# Mutating an antibody Fv against a PII-like signaling protein

The surface this antibody covers on its target, a PII-like signaling protein from Ruminococcus, consists of β-strands and their adjoining loops, with hydrophobic side chains lying among acidic and basic ones. All structures and binding changes described here are computed, not measured in a laboratory.

Target sequence: MFCRLYMHTSLSREGVLAILEKHFGKAKKLGLSVCSFGRFDIMIRKNNEFHAEKLRMYPDGFLYYELTAEVEIYKDIVPTMNEISKALWSAGIPTVISCDKEEELNRYIMGL

Starting Fv: VH: EVTLKESGPALVKPTQTLTLTCTFSGFSLDIIGSIVGWIRQPPGKALEWLANIHWSDYKSYNPSLKNRLTISKDTSKNQVVLTMTNMDPVDTATYYCARIEGSSVSVWGQGTMVTVSS VL: DIQMTQSPSSLSASVGDRVTITCLASEDNDVPVAWYQQKPGKAPKLLIYATSNLESGVPSRFSGSGSGTDYTLTISSLQPEDFATYYCQQRLFSRLTFGGGTKVEIK

Structure prediction before any mutation:
């Protein structure tokens, strides 16, 4: 299942990766930005749409957060999403998740 | 000593369903991160990815063909099965089973030629 | 969706020539490229993985490079056994995309 993450943080891509590695174990790098944790693959990028003032807008400010990620989840889809969200929120990174409903799951956005 | 071998019919009539079996050895599809896929090549044409199946039974399909494709596995037999419905002469190709490791196909099967004609 | 544009579609070269094959990705996804060699009637064989890593048993005259959207396969000194078609490929998550191929003919 494909999901997109929007992450509100001043951390680098490497900093976010380090948080995920603390929770899921060391990732296998599949390129410069793509990392595999076995149960999921993640590609973390700077958000081209980042906007320091628009990110405060409600309800759509999350679209303007500093970082995005593309995630494909291969096992235990809902529990794995919750673990990723919890890892990021526990590290002080507000995260919104949007998933593709074409993967036979409801699209949803997770917030506070 | 990783090997994959495709088996199935050499000739299929238009509208029929193609079933291909990949039998592999030298690795297990139960190992976390293991992926087996199918790739085809029409005579004299480029390679086209069809489908993958993961150790977790997660499946992914070429979006242009996903309504016609089904992939499944039997890990106890080291087999992966591809089914493709409503075959047409344009589907004439060599079909390869493949081991995918990291970002690439590490090992290819020898391929099986499937001809779709009356 | 990623598209891989491979060029040239064919080329002819002499033994000893330096040959360069180019693969252009439609998007800069920072995704590594693999290269395959396919001889007539045979399955493809992996040459280069993760853009620049030589697969075990592949001669050192083969090399890969690139970043962003532009990737190359180089054969530093073409040999008679290098007559083949070459394919580039990217994997983005679980999906694979191949280039159209480059046929290398030896004169």
């Amino acid at each position: 299942m494909f999901c997109r993450l929007y992450m509100h943080t001043s951390l680098s891509r490497e900093g976010v990766l380090a948080i995920l590695e603390k929770h899921f174990g060391k990732a296998k790098k599949l390129g410069l930005s793509v990392c595999s944790f076995g149960r999921f693959d993640i590609m973390i990028r700077k958000n081209n749409e980042f906007h320091a003032e628009k990110l405060r807008m409600y309800p759509d400010g999350f679209l303007y957060y500093e970082l995005t990620a593309e995630v494909e989840i291969y096992k235990d889809i809902v529990p794995t999403m919750n673990e990723i969200s919890k890892a990021l929120w526990s590290a002080g990174i507000p995260t919104v998740i949007s998933c593709d409903k074409e993967e036979e799951l409801n699209r949803y956005i997770m917030g506070l | 000593e990783v090997t994959l071998k495709e088996s199935g019919p050499a000739l299929v009539k238009p509208t029929q369903t193609l079933t291909l079996t990949c039998t592999f050895s030298g690795f297990s599809l139960d190992i976390i991160g293991s992926i087996v896929g199918w790739i085809r090549q029409p005579p004299g044409k480029a390679l086209e990815w069809l489908a993958n199946i993961h150790w977790s039974d997660y499946k992914s399909y070429n979006p242009s063909l996903k309504n016609r494709l089904t992939i499944s596995k039997d890990t106890s037999k080291n087999q992966v099965v591809l089914t493709m419905t409503n075959m047409d002469p344009v589907d004439t190709a060599t079909y390869y089973c493949a081991r995918i490791e990291g970002s690439s196909v590490s090992v290819w099967g020898q391929g099986t030629m499937v001809t779709v004609s009356s | 969706d990623i598209q891989m544009t491979q060029s040239p579609s064919s080329l002819s070269a002499s033994v000893g020539d330096r040959v360069t094959i180019t693969c252009l990705a439609s998007e800069d996804n920072d995704v590594p490229v693999a290269w395959y060699q396919q001889k007539p009637g045979k399955a493809p064989k992996l040459l280069i993985y993760a853009t620049s890593n030589l697969e075990s048993g592949v001669p050192s005259r083969f090399s890969g490079s690139g970043s962003g959207t532009d990737y190359t396969l180089t054969i530093s000194s073409l040999q008679p056994e290098d007559f083949a078609t070459y394919y580039c490929q990217q994997r983005l998550f679980s999906r694979l995309t191949f280039g159209g191929g480059t046929k290398v003919e030896i004169k």

Antibody residues are marked HC (heavy chain) or LC (light chain) and numbered sequentially along each chain. Residues without a chain label belong to the target.

At the start, CDR-L3 lies across the strands: LC F93 rests on F2, D41, I42, M43, E70, V71 and E72, LC R91 forms a salt bridge with D41, and LC S94 hydrogen-bonds to E72. CDR-H2 meets M1, E72, Y74 and K75, while CDR-L1 covers R45 and the loop from L30 to L32. Each step mutates the working design, the best one so far, and is judged against it.

## Step 1: HC H54Y

HC H54Y is predicted to impair binding. The CDR-H2 histidine lies against Y74, and the longer tyrosine may fit that space poorly. The mutant has no reliable modelled placement, so the cause is uncertain, and the histidine stays.

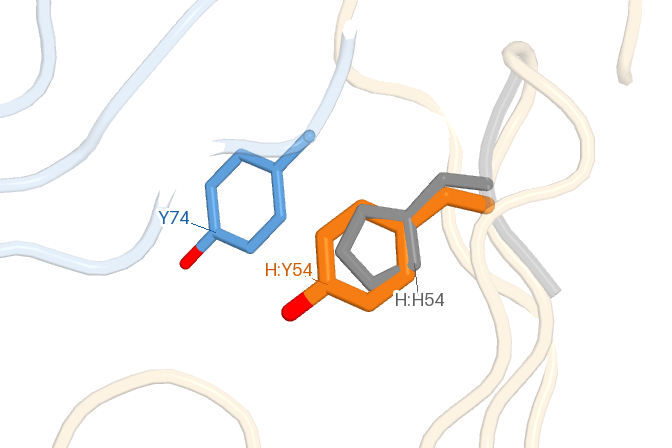
HC H54Y beside Y74, with the old side chain in gray, the new one in orange and the target in blue. Only one of the repeated predictions is pictured each time, with dashes for its possible hydrogen bonds; the description keeps to bonds found in a majority of the models.

## Step 2: LC F93T

Predicted affinity decreases with LC F93T, and the mutation is dropped. Phenylalanine spreads a flat ring over the strands around F2 and M43. Small, β-branched threonine probably cannot cover that area, although its contacts cannot be assigned with confidence.

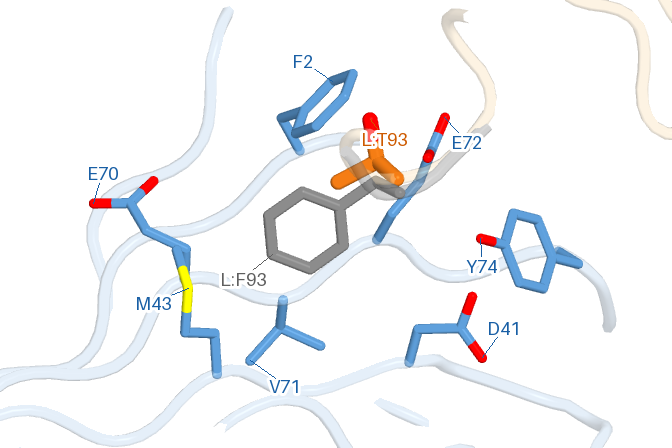
LC F93T laid onto the earlier pose, near F2, D41, M43 and E72.

## Step 3: HC I32M + HC Y58W

Together, HC I32M + HC Y58W are predicted to impair binding, and neither is kept. HC I32 in CDR-H1 only grazes G38. HC Y58 in CDR-H2 rests against E72 and Y74 and hydrogen-bonds to E72 and the M1 backbone. Losing its hydroxyl is a plausible cost, but the mutant complex is uncertain and the two effects cannot be separated.

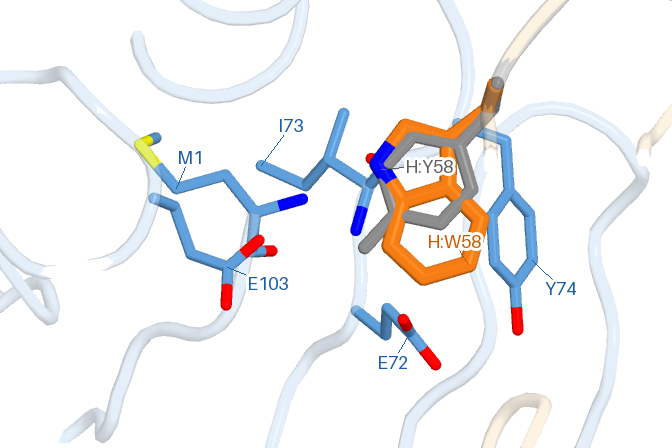
HC Y58W with M1, E72, I73, Y74 and E103.

## Step 4: LC F93H

With LC F93H, predicted affinity decreases, so phenylalanine remains. Histidine preserves a flat ring but is smaller and more polar. No dependable arrangement emerges, yet the result suggests that aromaticity alone does not satisfy the patch around F2 and M43.

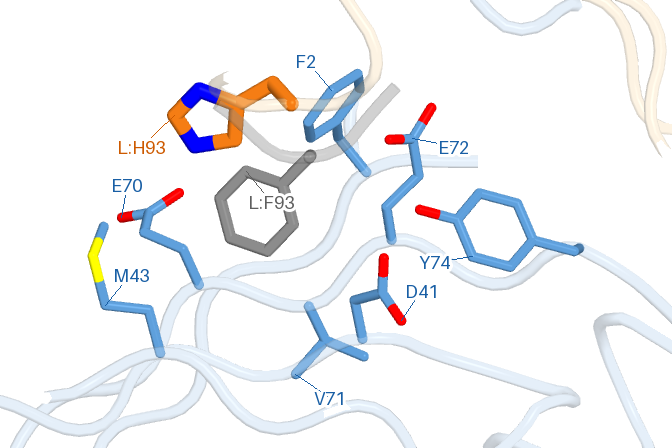
LC F93H superimposed on the earlier pose, with F2, M43, E70 and E72.

## Step 5: HC I32E

HC I32E is predicted to improve binding and enters the working design. Isoleucine brushes G38, and glutamate brushes both G38 and R39. Such light contacts do not explain the gain, and no salt bridge appears. A negative charge may simply suit the neighborhood of R39 better than a hydrocarbon does.

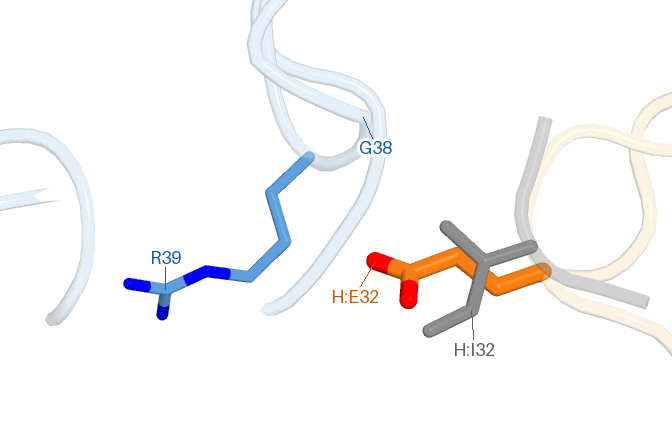
HC I32E beside G38 and R39.

## Step 6: LC D30Y

Predicted affinity decreases when LC D30Y is introduced, and it is set aside. The CDR-L1 aspartate sits against target L32. A bulky ring may be hard to accommodate along this loop, but the mutant is modelled too uncertainly to confirm crowding.

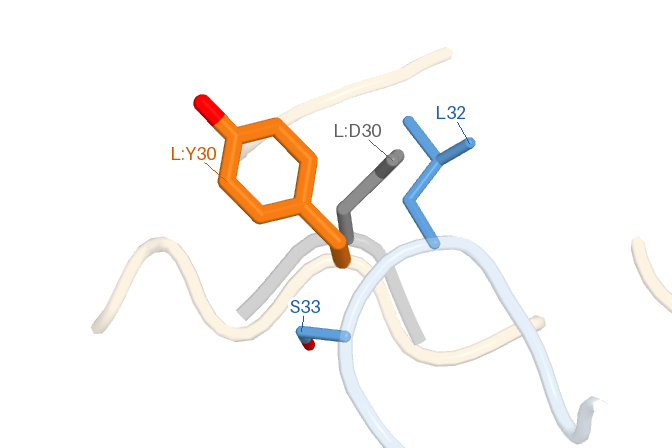
LC D30Y beside target L32 and S33.

## Step 7: LC F93K

LC F93K is predicted to impair binding severely and is rejected. The lysine cannot be placed reliably. It lacks the ring's broad face, and burying its charge near F2 and M43 probably costs more than nearby D41, E70 and E72 can repay.

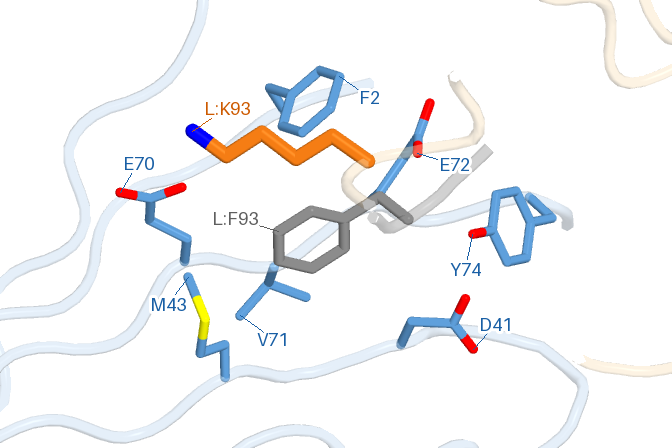
LC F93K laid onto the earlier pose, among F2, D41, M43, E70 and E72.

## Step 8: LC D30E

LC D30E leaves predicted affinity essentially unchanged. Glutamate keeps the contact with target L32 and adds a main-chain hydrogen bond to it, a salt bridge with R13, and packing and hydrogen bonding with S33. Meanwhile, LC N29 loses its hydrogen bond to R45 and LC P32 loses contact with G31. Gains and losses appear to cancel, and the aspartate stays.

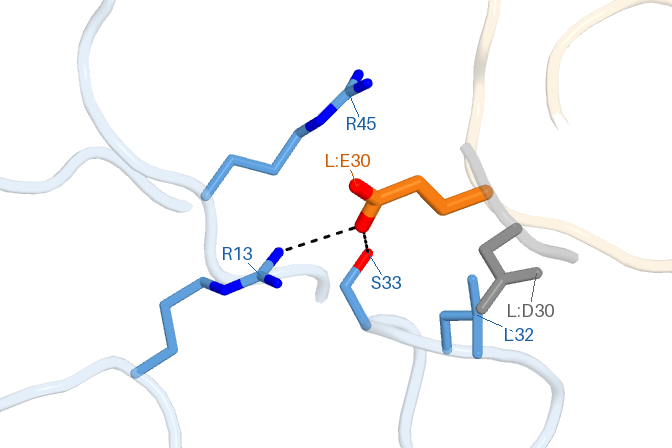
LC D30E with target R13, L32, S33 and R45.

## Step 9: LC P32I + LC S94R

For LC P32I + LC S94R, predicted affinity decreases, and the pair is discarded. In CDR-L1, isoleucine covers target L30 and G31 as proline does. Arginine retains the main-chain hydrogen bond to E72, lies against that residue and forms a salt bridge with D100, while LC R91 gains a hydrogen bond to Y74. However, serine's side-chain hydrogen bond to E72 disappears. That loss may outweigh the additions, though either mutation could be responsible.

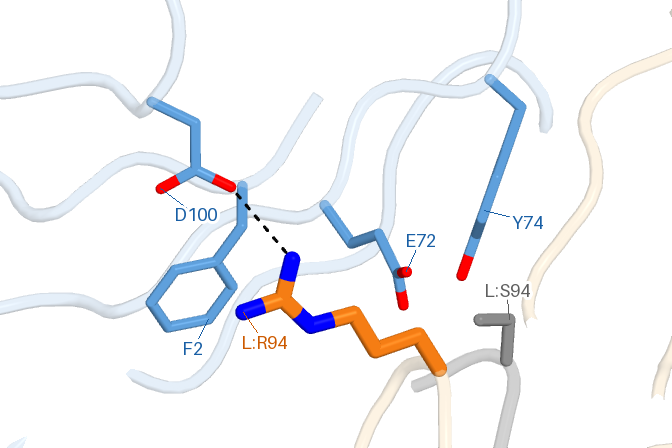
LC S94R with F2, E72, Y74 and D100.

## Step 10: LC F93N

Predicted affinity decreases sharply with LC F93N, which is not retained. No trustworthy binding geometry is found. A short polar amide presumably replaces little of the ring's packing on the strands and is costly to remove from water.

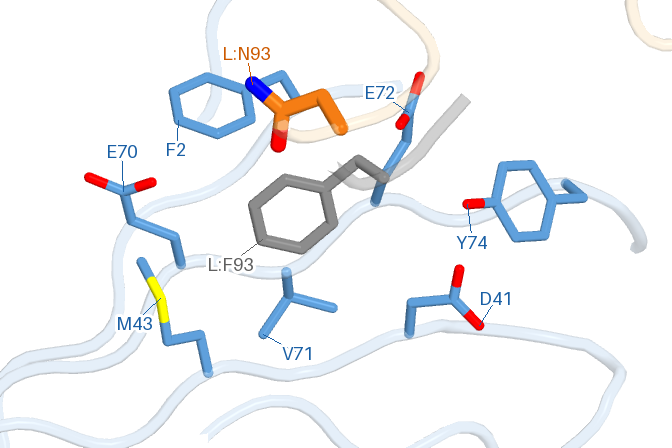
LC F93N near F2, D41, M43 and E72.

## Step 11: HC H54W + HC G102D

The combination HC H54W + HC G102D is predicted to improve binding, and both join HC I32E in the working design. Tryptophan maintains histidine's contact with Y74 using a larger ring system. In CDR-H3, where glycine has no consistent partner, aspartate forms a salt bridge with K28. LC P32 loses its contact with G31.

Either mutation may supply the gain. Since tyrosine at HC 54 is unfavorable in step 1, a general preference for larger rings does not follow.

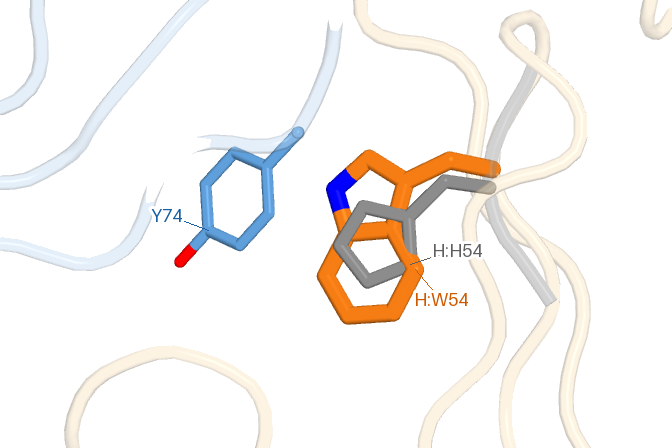
HC H54W beside Y74.

## Step 12: LC S94R

On its own, LC S94R is predicted to impair binding greatly, so serine is kept. Serine holds E72 through both main chain and hydroxyl, whereas the arginine mutant finds no convincing placement. The background differs from step 9, but both results suggest that a small hydrogen-bond donor suits this position better than a long cation.

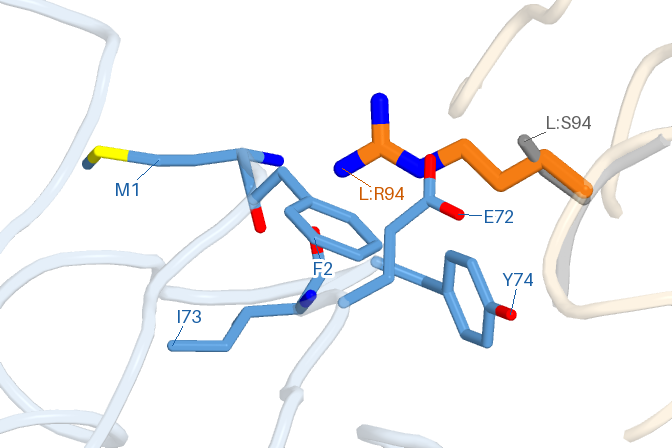
LC S94R overlaid on the earlier pose, with M1, F2, E72, I73 and Y74.

## Step 13: LC L92Y + LC F93I

A large decrease in predicted affinity follows LC L92Y + LC F93I, and neither is carried forward. LC L92 now only skims V34 and M43, while LC F93 still lies broadly across the strands. The new contacts are uncertain. Loss of the phenyl ring would fit the earlier results, but the added tyrosine may also contribute.

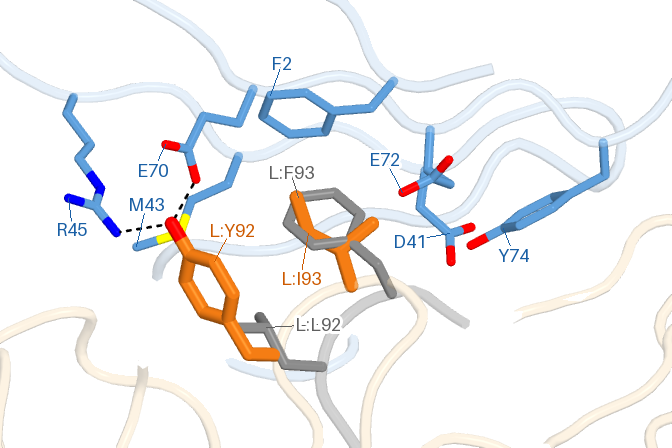
LC L92Y + LC F93I near F2, D41, M43, R45 and E72.

## Step 14: HC Y58A + LC D28T

HC Y58A + LC D28T is predicted to impair binding markedly, leaving the working design as it is. Alanine has neither the ring nor the hydroxyl with which HC Y58 engages M1, E72 and Y74, whereas LC D28 in CDR-L1 merely grazes R45. The tyrosine is the likelier loss, although the mutations are not separated and the complex is poorly defined.

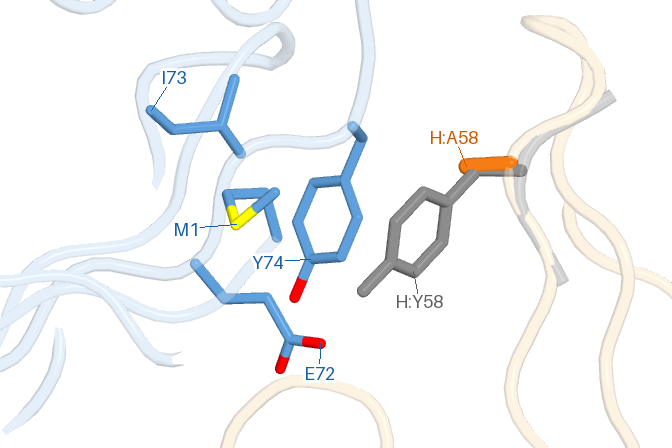
HC Y58A with M1, E72, I73 and Y74.

## Step 15: LC D28Q

Predicted affinity holds about level with LC D28Q, and it is not adopted. Glutamine gives up the faint contact with R45, while LC P32 regains G31. The side chain at LC 28 seems to contribute little in this setting.

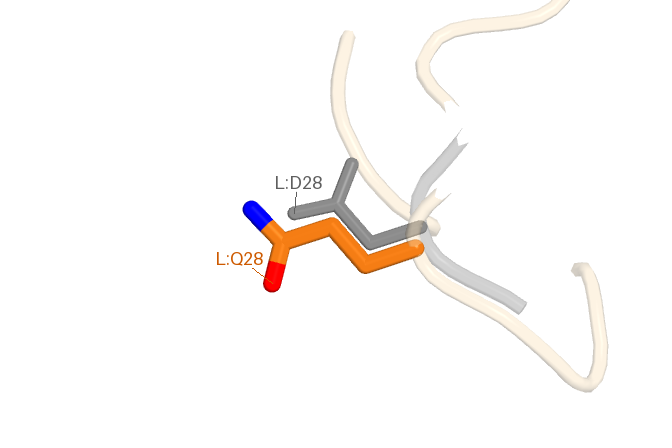
LC D28Q, with no target residue close enough to be drawn.

## Step 16: LC P32Y

Predicted affinity increases substantially with LC P32Y, which joins the working design. Proline rests only on target L30. Tyrosine extends along K29, L30 and G31 and forms a main-chain hydrogen bond with L30. Elsewhere, HC W55 gains packing against G38 and K75, and the LC D28 backbone hydrogen-bonds to R45.

Replacing proline frees a backbone NH, but isoleucine does so too in step 9 without forming the bond to L30. The aromatic side chain therefore probably helps seat the loop.

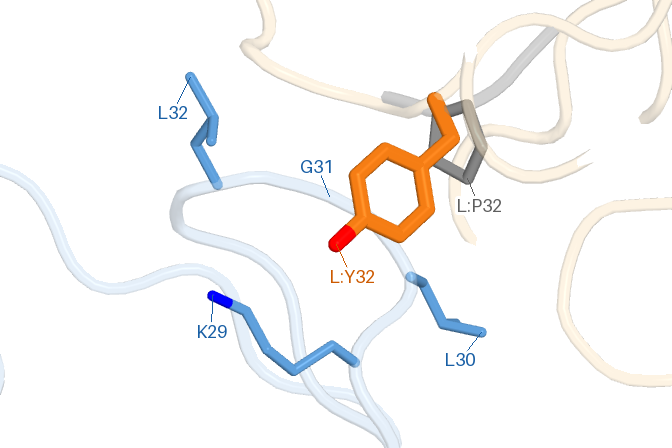
LC P32Y beside target K29, L30, G31 and L32.

## The resulting design

The best design carries HC I32E + HC H54W + HC G102D + LC P32Y. Its interface is modelled with confidence, and its predicted affinity is far higher than that of the starting Fv.

Final Fv: VH: EVTLKESGPALVKPTQTLTLTCTFSGFSLDIEGSIVGWIRQPPGKALEWLANIWWSDYKSYNPSLKNRLTISKDTSKNQVVLTMTNMDPVDTATYYCARIEDSSVSVWGQGTMVTVSS VL: DIQMTQSPSSLSASVGDRVTITCLASEDNDVYVAWYQQKPGKAPKLLIYATSNLESGVPSRFSGSGSGTDYTLTISSLQPEDFATYYCQQRLFSRLTFGGGTKVEIK

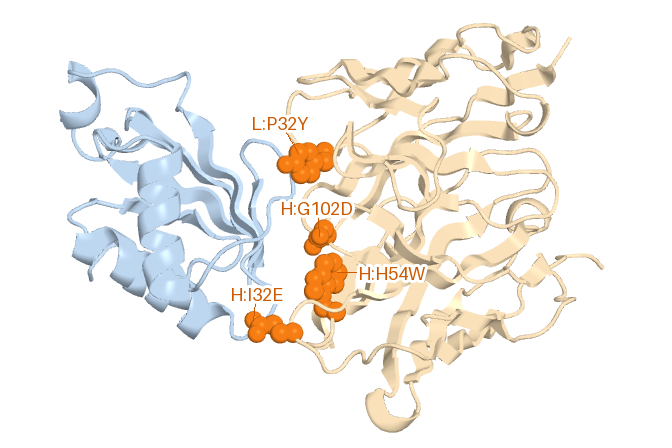
The whole final complex, with the target in pale blue, the antibody in pale orange and the side chains that differ from the start as orange spheres.

## What this target wants from a binder

The predictions favor a core of phenylalanine at LC 93 on the strands around F2 and M43, with serine at LC 94 and tyrosine at HC 58 hydrogen-bonding to E72. The evidence for HC 58 comes only from paired mutations. LC R91 at D41, and HC W55 and HC S56 near K75, also contribute contacts but are untested.

Around this core, they favor tyrosine at LC 32 along the K29 to G31 loop and glutamate at HC 32 near R39. Tryptophan at HC 54 against Y74 and aspartate at HC 102 opposite K28 are favored as a pair. Either acidic side chain serves at LC 30.

They disfavor smaller, polar or charged replacements at LC 93, arginine at LC 94, and tyrosine at LC 30 or HC 54. Opposite charges alone are an unreliable guide: acids placed near the basic loops accompany predicted gains, while cations substituted into the core impair predicted binding despite their acidic neighbors.